The binder covered a surface of the DUF7848 domain-containing protein from Streptomyces that was built mostly from β-strands, with an open strand edge beside a patch of aromatic and aliphatic side chains. All structures and binding changes described here were computed from modelled interfaces, and none was measured.

Target sequence: MRSTYRFTEWTLSAVPGAEIRYYGKCLECFAQSTDTEVPDEAQLWCLKHAGLSRCTRYEVHAFQHFDARPTDSPAAVRPN

Starting binder sequence: MYRVELHFVPFERDGKPSLRMTGYLRDENGEEIAEVTKYVENVKSYKEFPFNKEAAIEILKEILKILEQ

Structure prediction before any mutation:
């Protein structure tokens, strides 16, 4: 995933220090794991929860936060 | 300053791996202003969190249009 998306009037930048984070969610009892930077941990939570609860429907979510700010107009550097 | 949160959720449709992507727009206080969802079909693998750049850009563009209203 990109750290920055620049559009004409707005720029989206990943929040400093924020990596993509993951969590598991049970779709039957609505329990959620804590979020983590390691996707396998979210998947493991789902498997453990299924073994303990007998729930069978799960999602693994990935998410990232961006700051949205008006685009600055940087000076263009031209070749000779 | 606004915040945008981009979520990715894999799922299966008609035996094909797919991706549900949702963008959330929040204000400075964390209040949700808008939510945009797109579905991306024919991603490459169930075992990865597939990222579709075009769908991500489309979601972000729709969110930014709401900011301009």
């Amino acid at each position: 995933m990109r750290s920055t998306y620049r559009f004409t009037e707005w720029t989206l930048s990943a929040v400093p220090g924020a990596e993509i984070r993951y969590y598991g969610k049970c779709l039957e009892c609505f329990a959620q794991s804590t979020d983590t930077e390691v996707p396998d941990e979210a998947q493991l939570w789902c498997l453990k929860h299924a073994g303990l609860s007998r729930c069978t429907r799960y999602e693994v979510h990935a998410f990232q936060h961006f700051d949205a700010r008006p685009t600055d107009s940087p000076a263009a550097v031209r070749p000779n | 300053m606004y915040r945008v949160e981009l979520h990715f959720v894999p799922f299966e449709r008609d035996g094909k791996p797919s991706l549900r992507m949702t963008g959330y727009l929040r204000d400075e206080n964390g209040e949700e202003i808008a939510e945009v969802t797109k579905y991306v079909e024919n991603v490459k693998s169930y075992k990865e969190f597939p990222f579709n750049k075009e769908a991500a850009i489309e979601i972000l563009k729709e969110i930014l249009k709401i900011l301009e209203q």

The first strand of this 69-residue minibinder paired with the target through backbone hydrogen bonds, while its helix lay against the target's Tyr5, Phe7, Trp10 and Leu12. Each candidate added one mutation to the template, meaning the best design so far.

The first candidate changed the binder's tyrosine 46 to tryptophan, in a loop with no stable contact with the target. Predicted binding stayed about the same, and the template was kept. The larger ring found no lasting partner either.

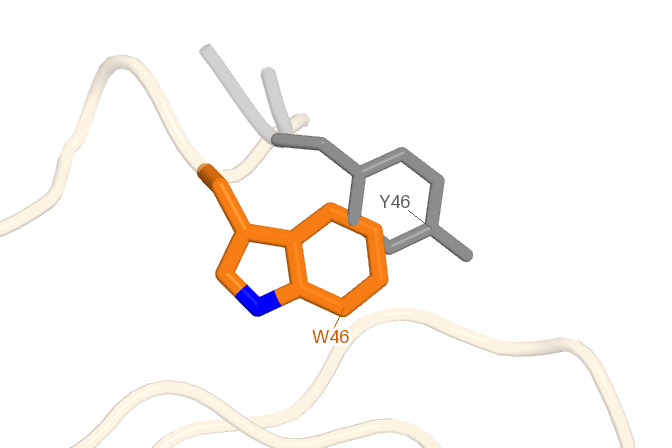
Tyrosine 46 (gray) to tryptophan (orange), with no target residue, blue in these close-ups, near enough to be drawn. The close-ups each come from a single predicted structure, whose polar contacts are dashed; the text counts only contacts that most of the models share.

Next came phenylalanine 8 to leucine, in the pairing strand. Phe8 touched the target's Met1 and Ala62 and shared a backbone hydrogen bond with the latter. The mutation was predicted to leave binding essentially unchanged. Leucine kept only the backbone bond, but contacts elsewhere may have compensated: the binder's His7 hydrogen-bonded to the target's His61, and its Pro50 and Glu68 met the target's Ile20 and Trp10, respectively.

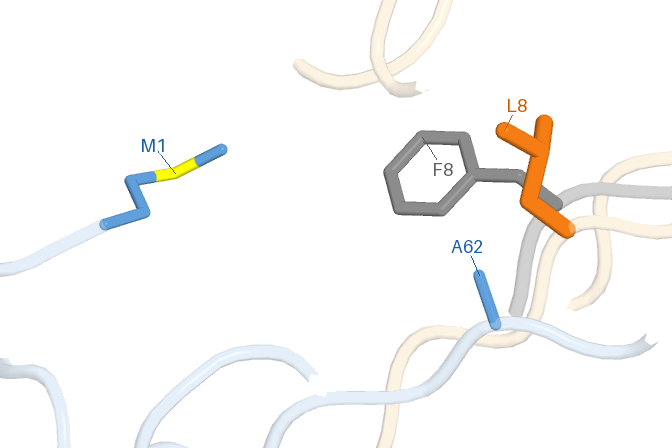
Phenylalanine 8 to leucine, with the target's Met1 and Ala62.

On the helix, leucine 64 to methionine replaced a residue nestled among the target's Phe7, Trp10 and Leu12. Modelled binding held level. Methionine reached the same partners, suggesting that either nonpolar chain suited this patch.

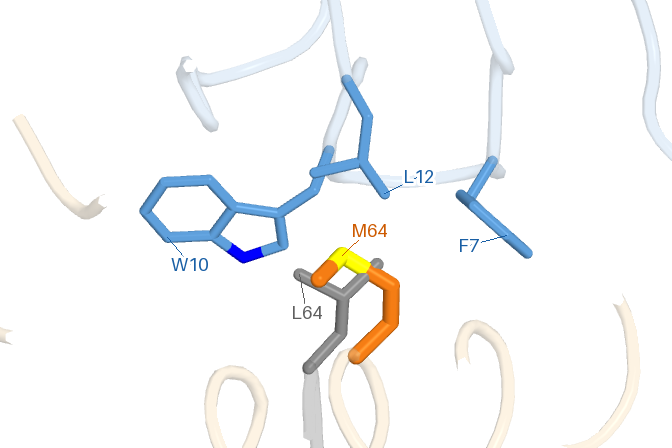
Leucine 64 to methionine, with the target's Phe7, Trp10 and Leu12.

Tyrosine 2 to threonine altered a strand residue that lay against the target's Trp10 and paired with the backbone of its Ala68. This was predicted to impair binding, and the template stayed. No reliable bound arrangement emerged, so the new contacts were unknown. Threonine was plausibly too small to replace a ring against tryptophan.

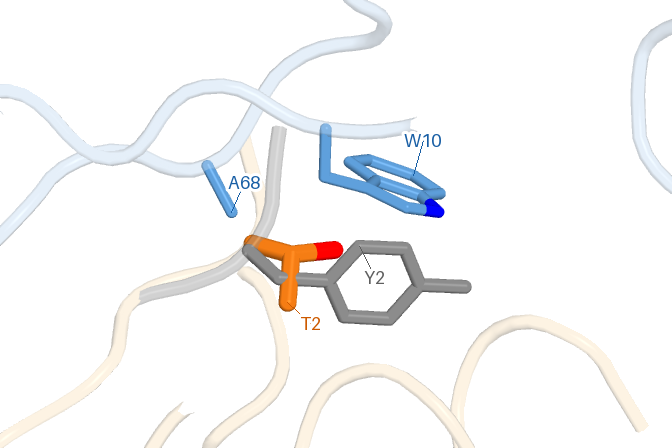
Tyrosine 2 to threonine, with the target's Trp10 and Ala68.

Farther along the strand, leucine 6 to isoleucine changed a residue that touched the target's Phe66 and made a backbone hydrogen bond with its Gln64. Predicted binding was impaired, and the mutation was dropped. The complex was too uncertain for contacts to explain why, though isoleucine branches closer to the backbone and may have fitted poorly.

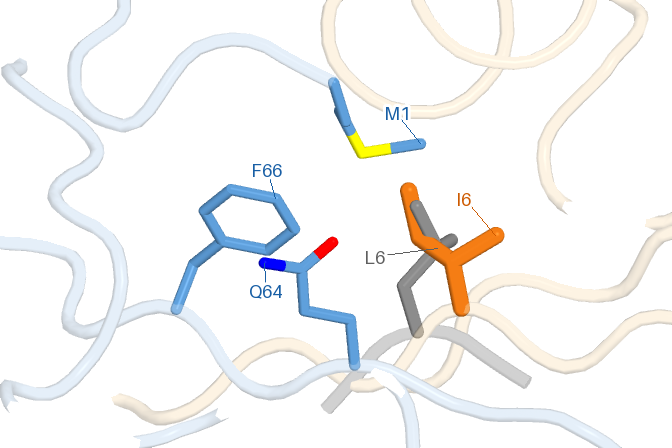
Leucine 6 to isoleucine, with the target's Met1, Gln64 and Phe66.

Leucine 6 to arginine started from those same contacts. This candidate was predicted to bind about as well as the template, which remained the starting design. Arginine preserved both interactions, while the binder's Val4 gained contact with the target's Phe66 and the binder's Phe8 lost its packing. Like leucine, arginine is unbranched at its first side-chain carbon, so shape may have mattered more than charge.

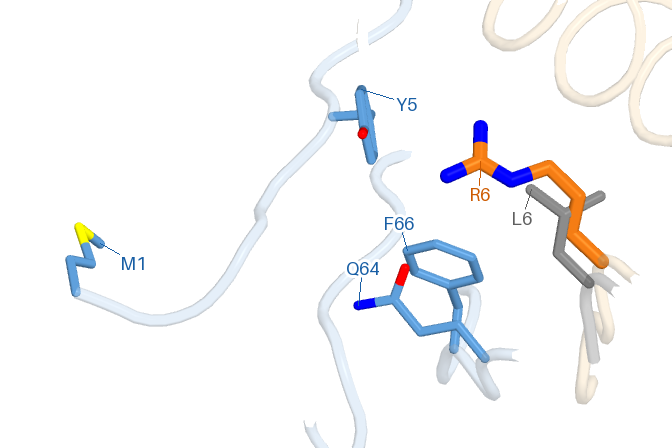
Leucine 6 to arginine, with the target's Met1, Tyr5, Gln64 and Phe66.

Leucine 60 to phenylalanine changed a helix residue resting on the target's Tyr5, Phe7 and Leu12. The mutation was predicted to improve binding, and this candidate became the template. Phenylalanine retained those partners and also reached the target's Phe66, although the binder's Phe8 lost touch with the target's Met1. The broad ring probably filled this largely aromatic patch more completely.

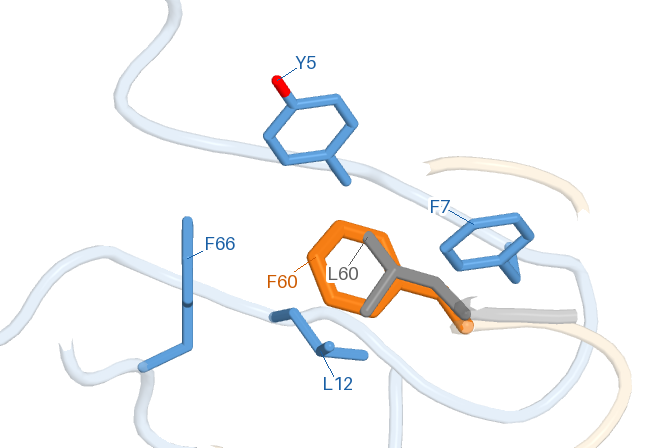
Leucine 60 to phenylalanine, with the target's Tyr5, Phe7, Leu12 and Phe66.

With Phe60 in place, tyrosine 46 to tryptophan was tried again, the loop tyrosine still lacking a regular target partner. Computed binding hardly moved. The binder's Phe8 regained the target's Met1, but the tryptophan itself again formed no persistent contact.

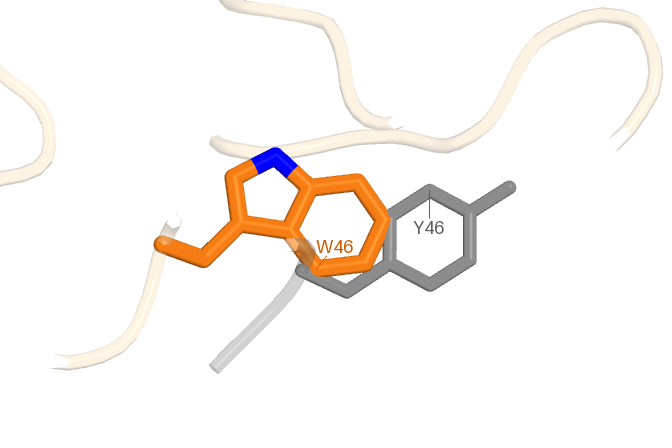
Tyrosine 46 to tryptophan, with the old binder overlaid on the new pose and no target residue close enough to draw.

Arginine 3 to methionine replaced a strand residue that touched the target's Val15 and formed a salt bridge with its Asp67. No appreciable change in binding was predicted. Methionine lay against the target's His65 instead, so either the salt bridge contributed little or the new packing offset its loss.

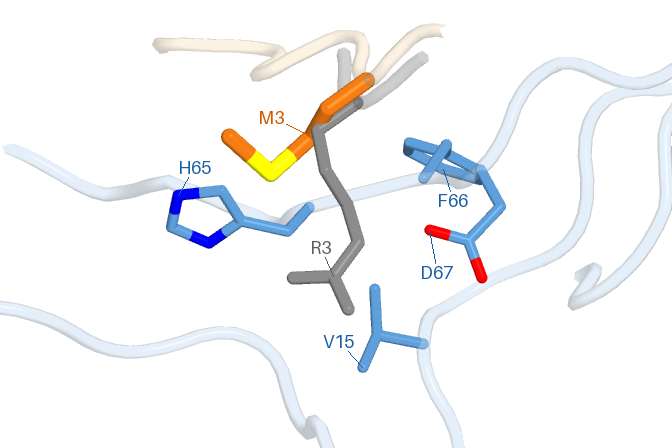
Arginine 3 to methionine, with the target's Val15, His65, Phe66 and Asp67.

Phenylalanine 60 to valine revisited the helix position spanning the target's Tyr5, Phe7, Leu12 and Phe66. It was predicted to impair binding, so Phe60 stayed. Valine reached only Phe7 and Leu12. Taken together, valine, leucine and phenylalanine suggested that this site rewarded a side chain large enough to bridge the patch.

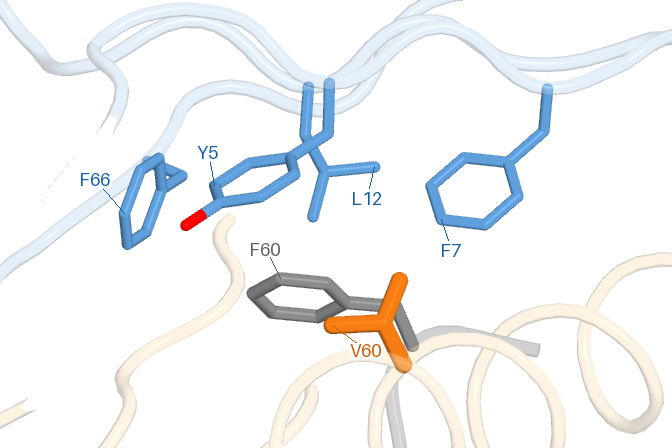
Phenylalanine 60 to valine, with the target's Tyr5, Phe7, Leu12 and Phe66.

At the binder's amino terminus, methionine 1 to isoleucine changed a residue lying against the target's Asp67 and Arg69. Predicted binding was similar. Isoleucine kept both contacts, perhaps because a chain end beside charged residues demanded no precise nonpolar shape.

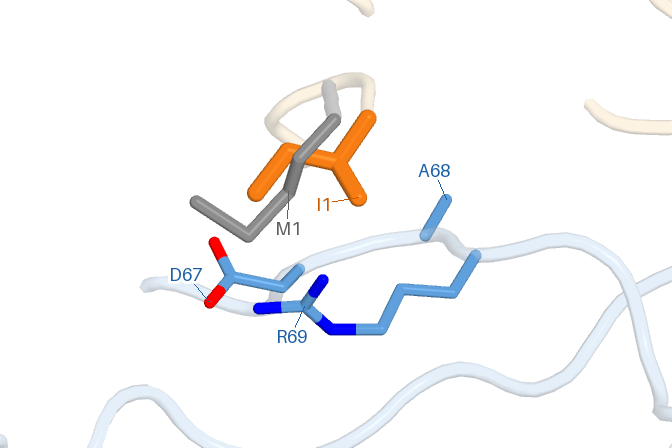
Methionine 1 to isoleucine, with the target's Asp67, Ala68 and Arg69.

Leucine 67 to phenylalanine, near the end of the helix, altered a contact with the target's Trp10. The modelled effect on binding was neutral. Unlike the ring at position 60, this one reached no additional partner, which may explain the difference.

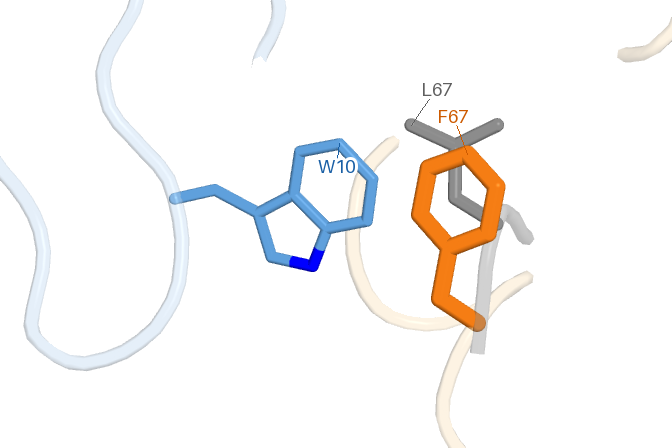
Leucine 67 to phenylalanine, with the target's Trp10.

Phenylalanine 49 to leucine changed a loop residue that only grazed the target's Ala62 in this template. Binding was predicted to remain comparable. Leucine had no consistent contact, and there had apparently been little to lose.

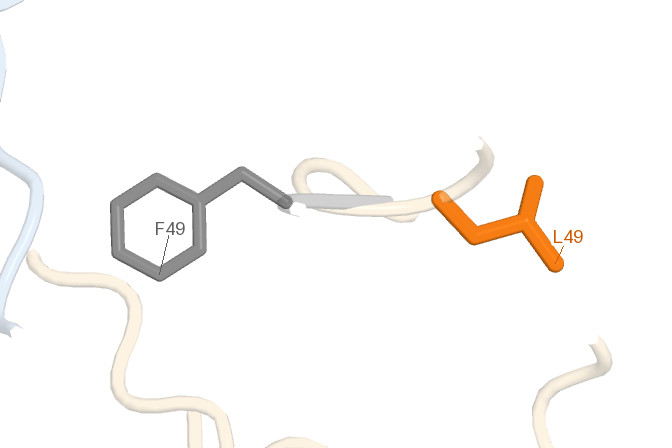
Phenylalanine 49 to leucine, with the old binder overlaid on the new pose and no target residue within drawing range.

Valine 4 to isoleucine enlarged a strand residue that touched the target's Leu12 and paired with the backbone of its Phe66. This made little difference to computed binding. Both interactions survived, and the binder's His7 gained contact with the target's Tyr23. Unlike Leu6, Val4 already branched next to the backbone, which probably made isoleucine easier to accommodate.

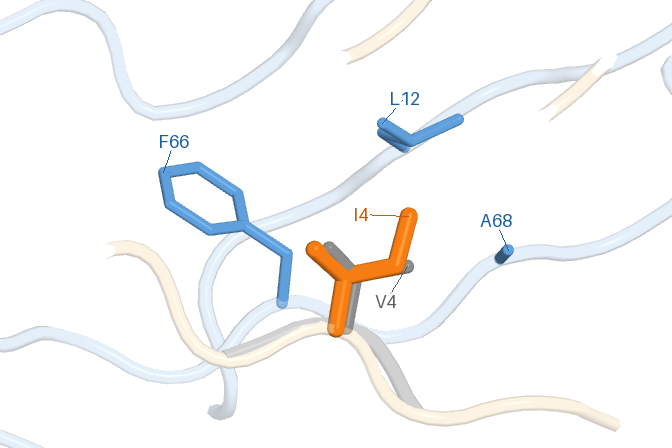
Valine 4 to isoleucine, with the target's Leu12, Phe66 and Ala68.

Methionine 1 to histidine returned to the residue beside the target's Asp67 and Arg69. The candidate roughly matched the template in predicted binding. Histidine held the same partners, further suggesting a position tolerant of varied chemistry.

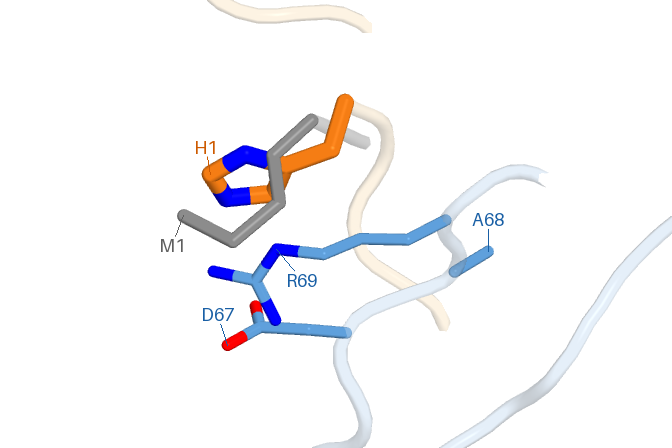
Methionine 1 to histidine, with the target's Asp67, Ala68 and Arg69.

Valine 9 to tyrosine changed a strand residue in contact with the target's Glu59 and His61. It was predicted neither to improve nor to impair binding. Tyrosine touched the same pair, while the salt bridge from the binder's Arg20 to Glu59 disappeared, possibly cancelling any benefit of a larger surface.

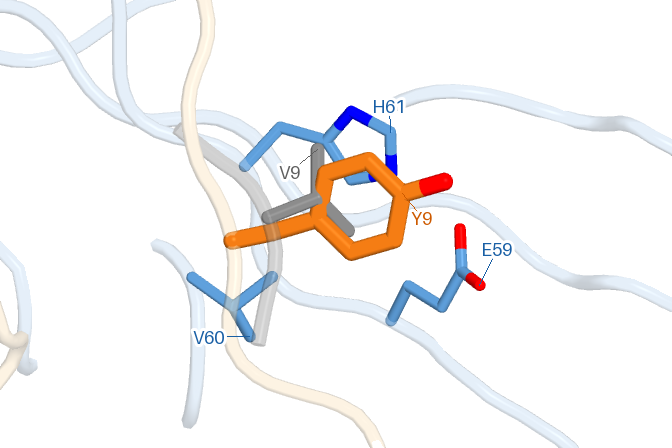
Valine 9 to tyrosine, with the target's Glu59, Val60 and His61.

Phenylalanine 49 to tyrosine added a hydroxyl to the loop ring that brushed the target's Ala62. Modelled binding was about level, and the template still carried Phe60 as its only mutation. Like leucine here, tyrosine made no lasting contact, consistent with a peripheral position.

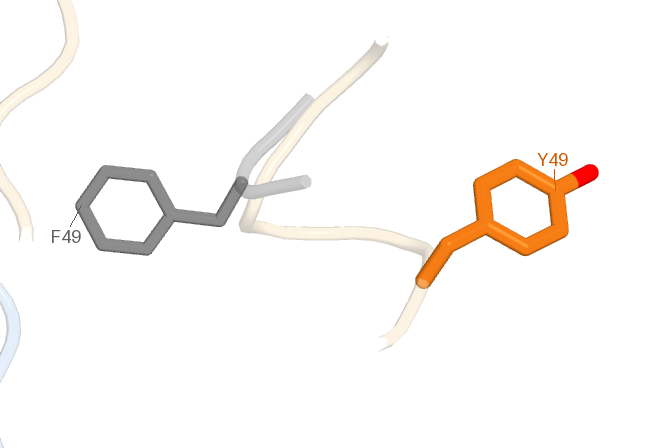
Phenylalanine 49 to tyrosine, with the old binder overlaid on the new pose and no target residue near enough to show.

Phenylalanine 8 to serine replaced the strand residue that both leaned on the target's Ala62 and bonded to its backbone. The mutation was predicted to improve binding greatly, and this candidate became the template. Serine kept the backbone bond. The binder's His7 hydrogen-bonded to the target's His61, and the binder's Phe51 gained the target's Phe63 and Gln64, while its Ile57 lost the target's Phe7. Leucine at position 8 had also produced the His7 bond without a benefit, albeit on the earlier template, so that bond alone seemed an unlikely explanation. A much smaller side chain may have let the Phe51 loop settle against the target.

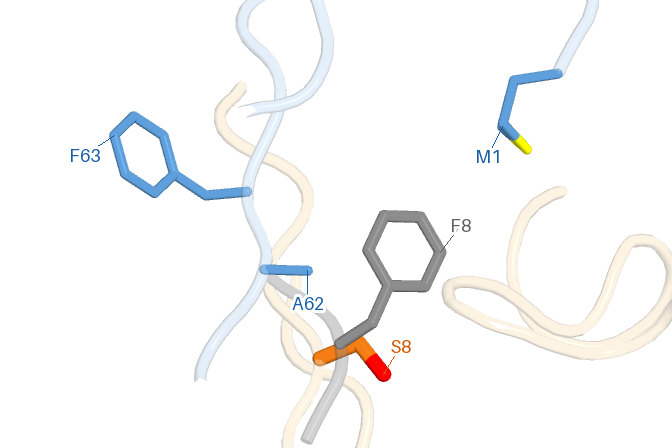
Phenylalanine 8 to serine, with the target's Met1, Ala62 and Phe63.

The best design combined leucine 60 to phenylalanine with phenylalanine 8 to serine. It was predicted to bind far better than the starting design, with a confidently modelled interface.

Final binder sequence: MYRVELHSVPFERDGKPSLRMTGYLRDENGEEIAEVTKYVENVKSYKEFPFNKEAAIEIFKEILKILEQ

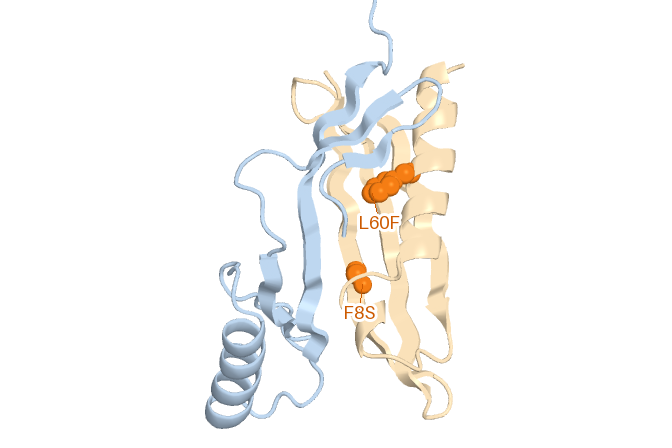
The final complex, with the target pale blue, the binder pale orange and the mutated side chains, Ser8 and Phe60, as orange spheres.

Overall, the predictions favored a binder strand whose positions 2, 4, 6 and 8 paired with the backbones of the target's Ala68, Phe66, Gln64 and Ala62. Along it, they preferred tyrosine to threonine at 2, accepted valine or isoleucine at 4 and leucine or arginine at 6, and favored small serine at 8, with the binder's Pro50 and Phe51 resting on the target. On the helix, they favored a large aromatic residue at 60, supported by nonpolar side chains at 64 and 67 against the target's Trp10.

The changes to avoid, by these predictions, were small replacements for the rings at binder positions 2 and 60, and branching next to the backbone at 6. The substitutions tried at 1, 3, 9, 46 and 49 offered no clear computed gain.